The binder covers a surface of the bacterial lipoprotein-releasing system ATP-binding protein LolD where strands, loops and helices meet, mixing aromatic and aliphatic side chains with polar and charged ones. It is a minibinder of 68 residues in three helices.

Target sequence: MIKAEKIVKSYPGPSGPRLILNAVDFSMAAGEICAVSGPSGSGKSTLLNILGLLSKPDSGSLEINSRDVSSLSHAEILKFRNERIGFVFQHHFLIPELNVWRNIAYPGALRENGFAAGLKERAMELVEFLKLEHIAENYPATLSGGESQRIAVARSVFNAPDILVMDEPTGSLDLESKSDVMNLVLALNRVSGITVIIATHDDFIKKQCGRIFELTHAR

Starting binder sequence: MDDEDDIDFLIEVSKDRLKKLIKSIREGDSGFISFAKYMLSDAAQISSFDDIDEYEEEINEAIEKNHQ

Here is the predicted structure of the unmutated complex.
């Protein structure tokens, strides 16, 4: 599913370039759930952004579904990311002007020039999967943090992506909400076989992943 | 309700979100960079969003200034 080889990434700094990833190798089989772990500043978010096509590595190679992503034009990368890669961030980033089901359908509605036939039906299937039918017409301002994050997960899988990338998805949640989000992710993996990458330092989350990848400081 | 289904409304909401994200990045809040790029991928799928390339340029410029 994912094969990253010798990934290097630096960012500018006051004393010259700061090396964040130093020839990192990472791979996943389809349907795996992998936790990316490491100390603060080890490059977890940097790695996830590269694997999710949000950042370009300075060097190295990346294949997704046996396709070398360097062969994709910029327009093809944007389309691939919209269709094949779901993202959940620590902040839910729900659109305040849209209600719950419209937030969930947003990735598809933009592609379909509005809420085309079937988009609401598909969004409501996810709402029912979340057991949130009673708030489907509510707006983000009325939601708890746990509800908002579960809705962000549903949005991230609306286009039926191959890969779900999650950067500290439970980092601001209490234990009950964190469990609810993780149970949702496990259920989605079981039902659809989606490949999941989770950057987290939380042992509760890591124990539920089939594999842990340890990232160390570049030096 | 019907207004929220209108593609013109969705385009306006998307532009407003992108403008706010660009402003936040320019003001030094690098935490929004990844989401801005993610949202751009979705917005790029709208065939009637003629000025999407301008938003991408603004995001890239804001990111570069944020690094410096």
């Amino acid at each position: 599913m994912i094969k990253a080889e010798k990934i290097v990434k630096s960012y500018p700094g006051p004393s010259g370039p700061r090396l964040i990833l130093n020839a990192v190798d990472f791979s996943m089989a389809a349907g795996e759930i992998c936790a990316v772990s490491g100390p603060s500043g080890s490059g977890k978010s940097t790695l996830l952004n590269i694997l999710g096509l949000l950042s370009k590595p300075d060097s190295g190679s990346l294949e997704i579904n046996s396709r070398d992503v360097s062969s994709l034009s910029h327009a093809e990368i944007l389309k691939f990311r919209n269709e094949r890669i779901g993202f959940v961030f620590q902040h839910h980033f729900l659109i305040p002007e849209l209600n719950v089901w419209r937030n969930i359908a947003y990735p598809g509605a933009l592609r379909e020039n509005g809420f085309a036939a079937g988009l609401k039906e598909r969004a409501m299937e996810l709402v029912e999967f979340l057991k949130l039918e009673h708030i489907a017409e509510n707006y983000p301002a009325t939601l708890s943090g746990g509800e908002s994050q579960r809705i962000a997960v549903a949005r991230s899988v609306f286009n039926a992506p191959d890969i779900l990338v999650m950067d500290e998805p439970t980092g601001s949640l209490d234990l009950e909400s964190k469990s609810d989000v993780m149970n949702l992710v496990l259920a989605l993996n079981r039902v659809s076989g989606i490949t999941v990458i989770i950057a987290t330092h939380d042992d509760f989350i890591k124990k539920q992943c089939g594999r842990i990848f340890e990232l160390t400081h570049a030096r | 309700m019907d207004d929220e289904d209108d593609i013109d409304f969705l385009i306006e909401v998307s532009k407003d979100r992108l403008k706010k994200l660009i402003k936040s990045i320019r003001e030094g809040d690098s935490g929004f960079i990844s989401f801005a790029k993610y949202m751009l991928s979705d917005a790029a799928q709208i065939s009637s969003f003629d000025d999407i390339d301008e938003y991408e340029e603004e995001i890239n410029e804001a990111i570069e200034k944020n690094h410096q």

Nothing here is measured in an assay; structures and effects on binding are all model predictions. Each trial edits the parent sequence, meaning the best binder so far, and is compared with it.

## Trial 1

Q: Binder K20, in helix 1, has no stable contact with the target. What does K20→R do?

A: It is predicted to be neutral and is not kept. R20 forms a salt bridge with target E97, but binder R17 loses contact with target P96, so the changes may cancel.

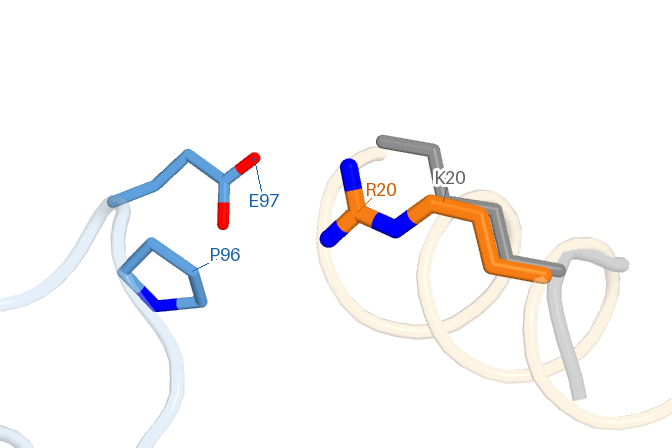
K20→R near target P96 and E97, with the old side chain gray, the new one orange and target residues blue. The close-ups each come from a single predicted structure, whose polar contacts are dashed; only those that persist from model to model count as bonds in the text.

## Trial 2

Q: Binder V13 touches target E97, D42 hydrogen-bonds to target N82 and touches L110, and Q45 lies against target K79, N82 and R111. How does V13→Y/D42→I/Q45→L fare?

A: Predicted affinity falls, and the edits are dropped. The variant cannot be placed reliably on the target, so no contacts explain the loss.

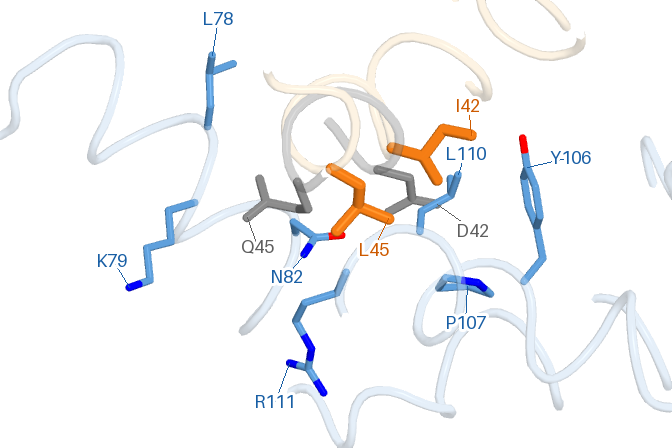
Q45→L and D42→I near target K79, N82, L110 and R111.

## Trial 3

Q: Binder E4 forms a salt bridge with target R102 and a hydrogen bond with Y139. Binder I7 and A44 touch target N113 and L78 respectively, while A43 grazes target L110. What follows from E4→N/I7→F/A43→K/A44→S?

A: The set is expected to hurt and is discarded. Its binding geometry is uncertain. Losing the charge that pairs with target R102 is one possible cause.

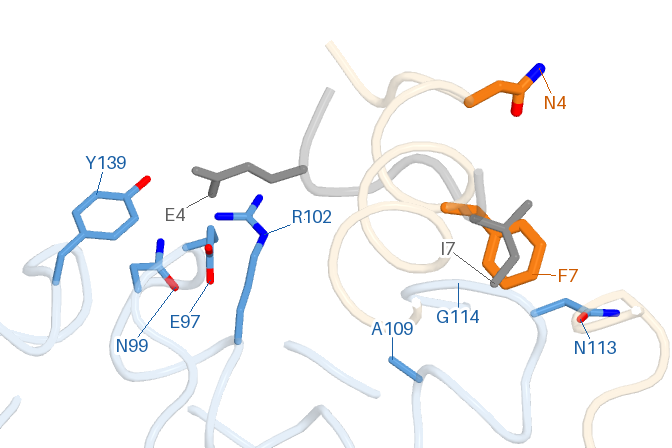
E4→N and I7→F, overlaid on the parent's pose, near target R102, N113 and Y139.

## Trial 4

Q: Binder D42, in helix 2, hydrogen-bonds to target N82 and touches L110. What about D42→L alone?

A: Predicted affinity rises, and this becomes the parent sequence. L42 rests against target P107 and L110, a nonpolar patch that probably suits leucine better than a carboxylate, which is costly to strip of water. Other contacts shift too: binder L21 reaches target F93, while binder E56 loses its hydrogen bond to target H74.

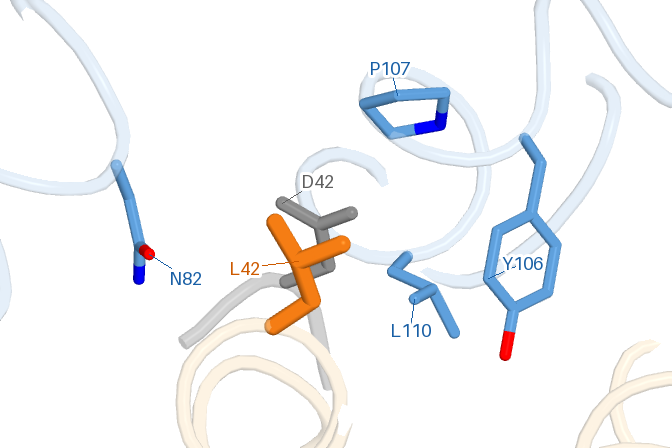
D42→L among target N82, Y106, P107 and L110.

## Trial 5

Q: Binder S34 hydrogen-bonds to target N49 and touches F89, Y38 lies on target L54, F87 and F89, L42 on target P107 and L110, and A44 on target L78. What does S34→D/Y38→S/L42→K/A44→R do?

A: It is predicted to be strongly deleterious and is dropped. No dependable pose emerges, but removing an aromatic ring and adding charges beside nonpolar surface are plausible causes.

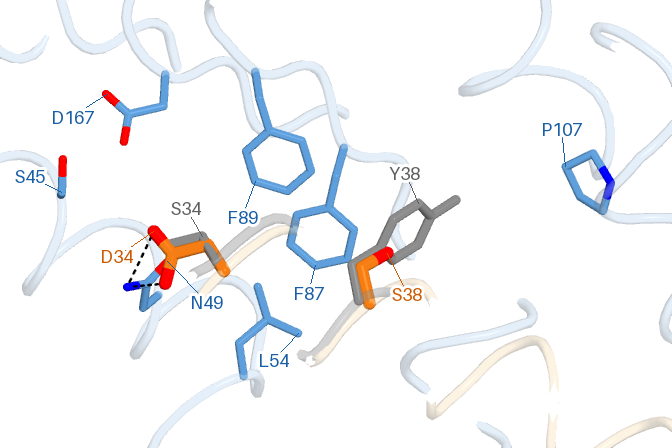
S34→D and Y38→S near target N49, L54, F87 and F89.

## Trial 6

Q: Binder G31 has no stable contact, F35 touches target F89 and F93, Q45 target N82 and R111, and H67 target Y11 and P12. How does G31→E/F35→V/Q45→E/H67→R fare?

A: It is expected to enhance affinity, and all four edits enter the parent sequence. E45 adds a salt bridge to target R111 and a hydrogen bond to N82. V35 retains both aromatic partners, R67 keeps only target Y11, and E31 stays free. The new charge pair may drive the gain, though no trial isolates it.

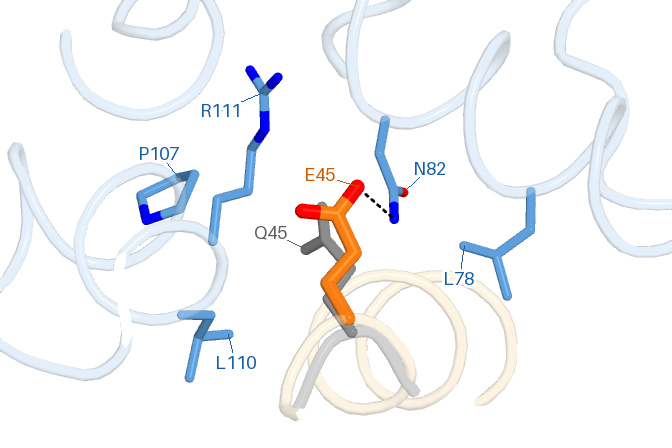
Q45→E beside target N82 and R111.

## Trial 7

Q: Binder R67, in helix 3, leans on target Y11. What comes of R67→Y?

A: Predicted affinity is about the same, so R67 stays. Y67 touches target Y11 and P12, suggesting that extra packing here adds little.

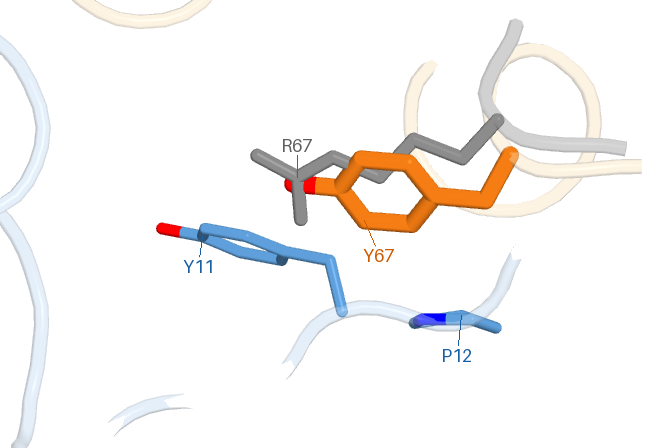
R67→Y beside target Y11 and P12.

## Trial 8

Q: Binder V13 touches target I95 and E97, R17 touches target F93 and I95, and S34 hydrogen-bonds to target N49. What does V13→E/R17→K/S34→Q do?

A: Predicted affinity is much lower, and the parent sequence stands. E13 puts a negative charge beside target E97, K17 only grazes target F93 and L94, and Q34 bonds to target D167 instead of N49. Repulsion and lost packing may both contribute.

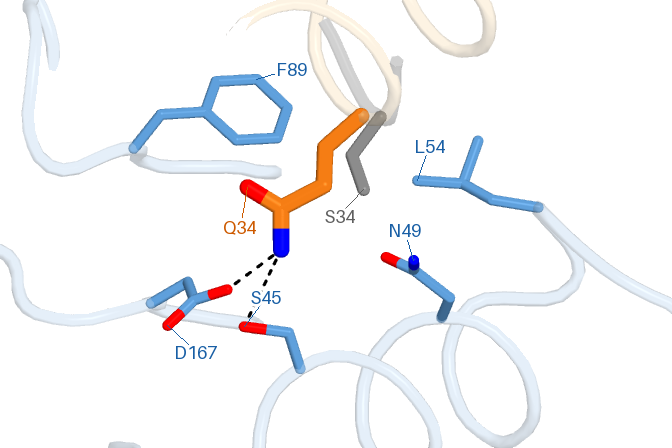
S34→Q near target N49, F89 and D167.

## Trial 9

Q: Binder I7 touches target N113, D16 sits near the like-charged target E97, and Y38 lies on target F87 and F89. What about I7→L/D16→G/Y38→E?

A: The set is expected to reduce affinity and is not kept. L7 and E38 retain the same partners, while G16 has none. A carboxylate against phenylalanine rings, or a helix loosened by glycine, may outweigh any relief from repulsion.

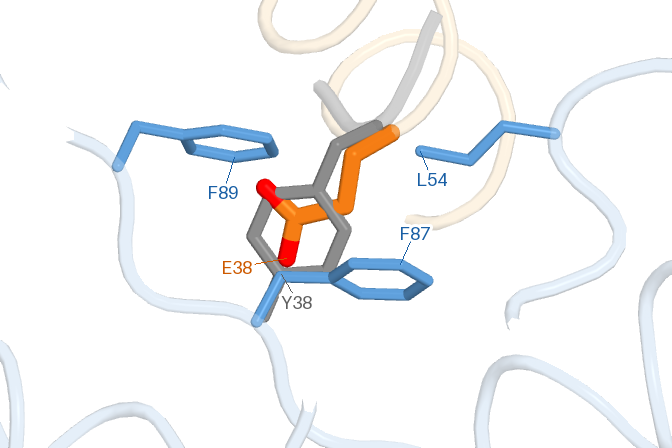
Y38→E against target L54, F87 and F89.

## Trial 10

Q: Binder L10 nestles against target Y106, A109 and F115, L42 touches target Y106 and L110, and E45 bonds to target N82 and R111. How does L10→E/L42→V/E45→I fare?

A: Predicted affinity falls sharply, and the edits are discarded. The pose is unreliable, but charging a nonpolar contact, shortening another and removing a salt bridge could each be costly.

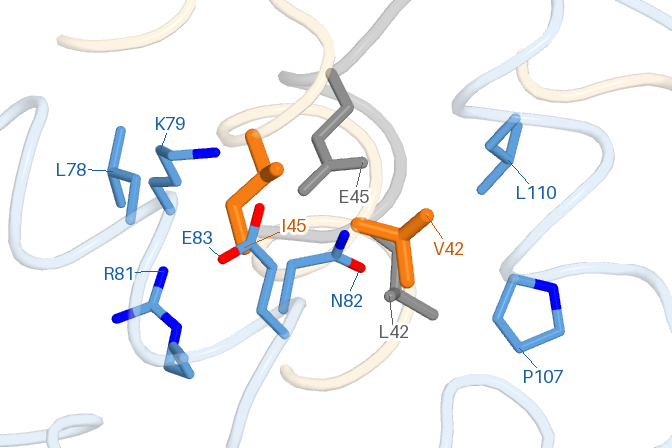
E45→I and L42→V near target N82, P107 and L110.

## Trial 11

Q: Binder S34 hydrogen-bonds to target N49 and touches F89. What does S34→G do?

A: The edit is predicted to be neutral, and S34 remains. Glycine only brushes target N49, L54 and F89, so the serine's hydrogen bond seems to contribute little.

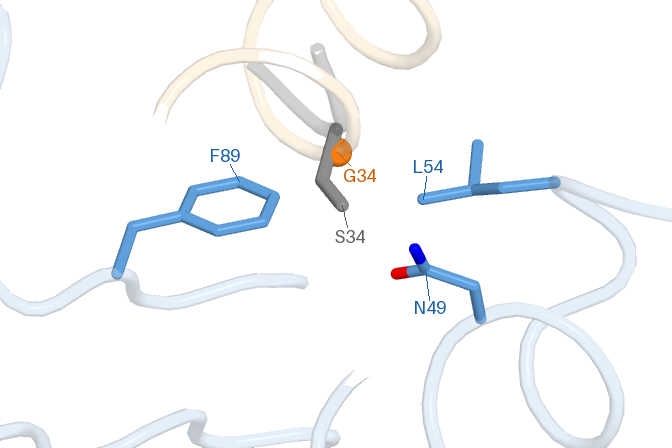
S34→G near target N49, L54 and F89.

## Trial 12

Q: Binder S14 hydrogen-bonds to target Y106, L42 touches target Y106 and L110, and R67 touches target Y11. What follows from S14→P/L42→M/R67→K?

A: It is expected to hurt greatly and is dropped. There is no trustworthy pose to inspect. Proline is a suspect, since it removes the hydroxyl and may distort helix 1.

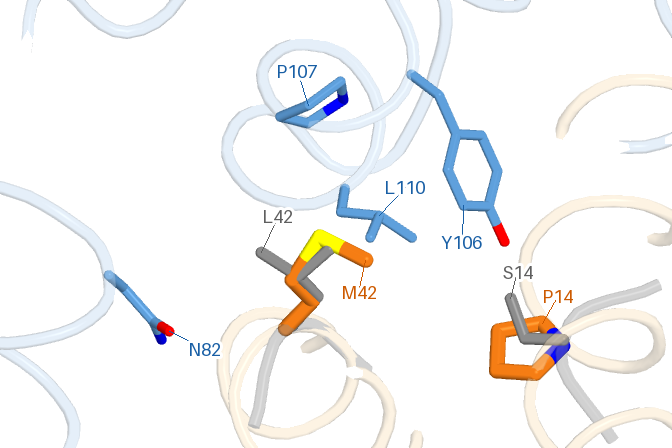
L42→M and S14→P near target Y106, P107 and L110.

## Trial 13

Q: Binder M39, in helix 2, rests on target Y106. What about M39→E?

A: Predicted affinity barely changes, so M39 stays. E39 hardly reaches target Y106, binder S14 loses its bond to that residue, and binder V13 leaves target E97. These contacts appear dispensable.

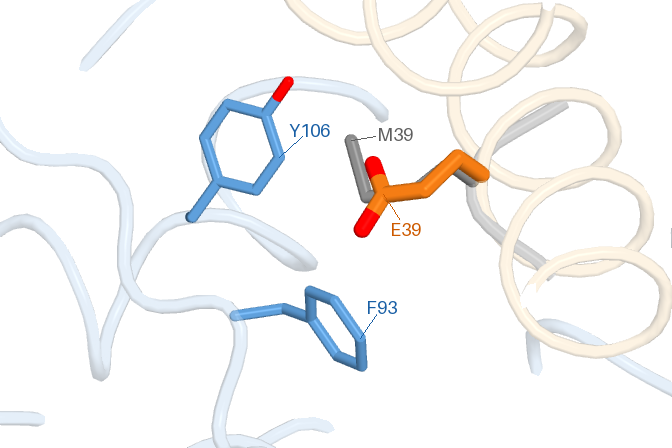
M39→E near target F93 and Y106.

## Trial 14

Q: Binder E4 bonds to target R102 and Y139, V13 touches target I95 and E97, S14 bonds to target Y106, and D16 lies near target E97. What does E4→R/V13→F/S14→P/D16→Y do?

A: It is expected to reduce affinity severely and is discarded. The binder's placement is uncertain. Arginine could repel target R102, and proline could disrupt helix 1.

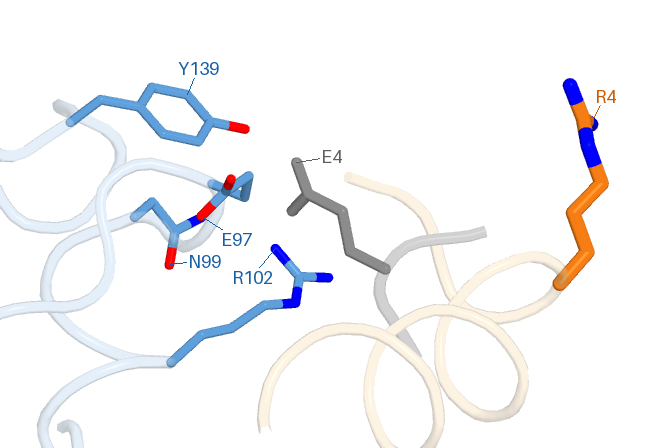
E4→R, overlaid on the parent's pose, near target R102 and Y139.

## Trial 15

Q: Binder V13 touches target I95 and E97, Y38 target F87 and F89, and R67 target Y11, while S48 grazes target N113. How does V13→I/Y38→F/S48→N/R67→K fare?

A: Predicted affinity is far lower, and the parent sequence stands. I13 touches target E97 and L98, F38 keeps both rings, N48 has no stable partner, and K67 moves to target P12. Binder L21 leaves target F93, and hydrogen bonds to target S55 and N82 disappear. Together, these conservative edits may shift how the binder sits.

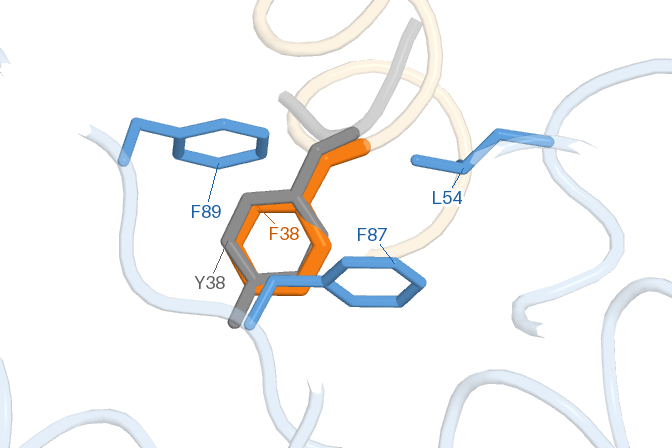
Y38→F against target L54, F87 and F89.

## Trial 16

Q: Binder R17 touches target F93 and I95, K20 has no stable contact, and I46, in a loop, touches target L110. What comes of R17→Q/K20→R/I46→L?

A: The set is predicted to be beneficial and is kept. Q17 hydrogen-bonds to the backbone of target F93 and retains I95. R20 touches target P96 and forms a salt bridge with E97, while L46 spans target L110 and N113. Binder V13 and F32 gain contacts, and E4 and K37 lose some. Since K20→R alone is neutral in trial 1, the gain probably depends on the other edits or the changed surroundings.

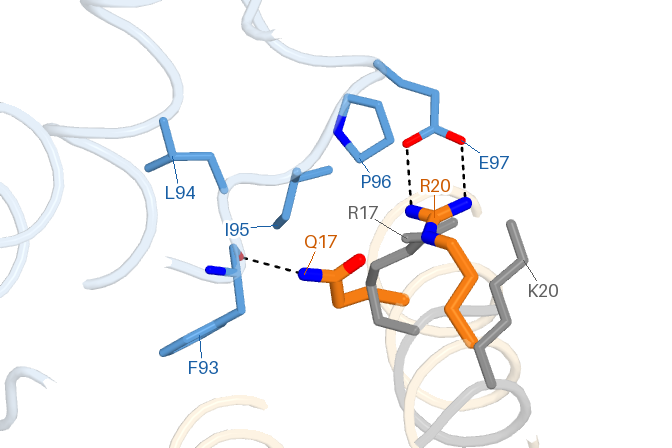
R17→Q and K20→R along target F93, I95, P96 and E97.

## What this target wants

The best design comes from trial 16 and also carries the edits of trials 4 and 6. Its modelled interface is confident, and its predicted affinity is far higher than at the start.

Final binder sequence: MDDEDDIDFLIEVSKDQLKRLIKSIREGDSEFISVAKYMLSLAAELSSFDDIDEYEEEINEAIEKNRQ

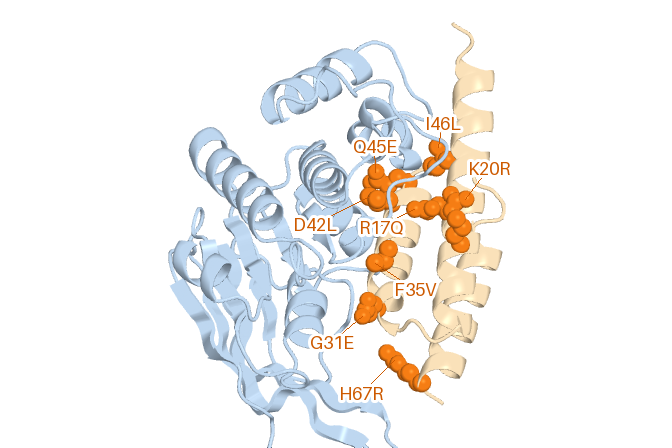
The final complex, with the target pale blue, the binder pale orange and side chains that differ from the start as orange spheres.

The predictions favor a hydrophobic core: binder L10 against target Y106, A109, L110 and F115, binder V35 and Y38 over the target's F87, F89 and F93 cluster, and binder L46 on target L110. Leucine over aspartate at binder position 42 is the only gain traced to a single edit, although L42 is not among the final model's main contacts.

Around that core, they favor matched polar groups: binder E45 opposite target R111, Q17 at the backbone of target F93, and R20 opposite target E97, each supported only as part of a set. Binder positions 34, 39 and 67 tolerate glycine, glutamate and tyrosine respectively.

They disfavor sets that put charge at binder positions 10, 13, 38 or 42, place proline in helix 1, or replace V13, Y38 or E4, though the individual cost of each edit remains unresolved.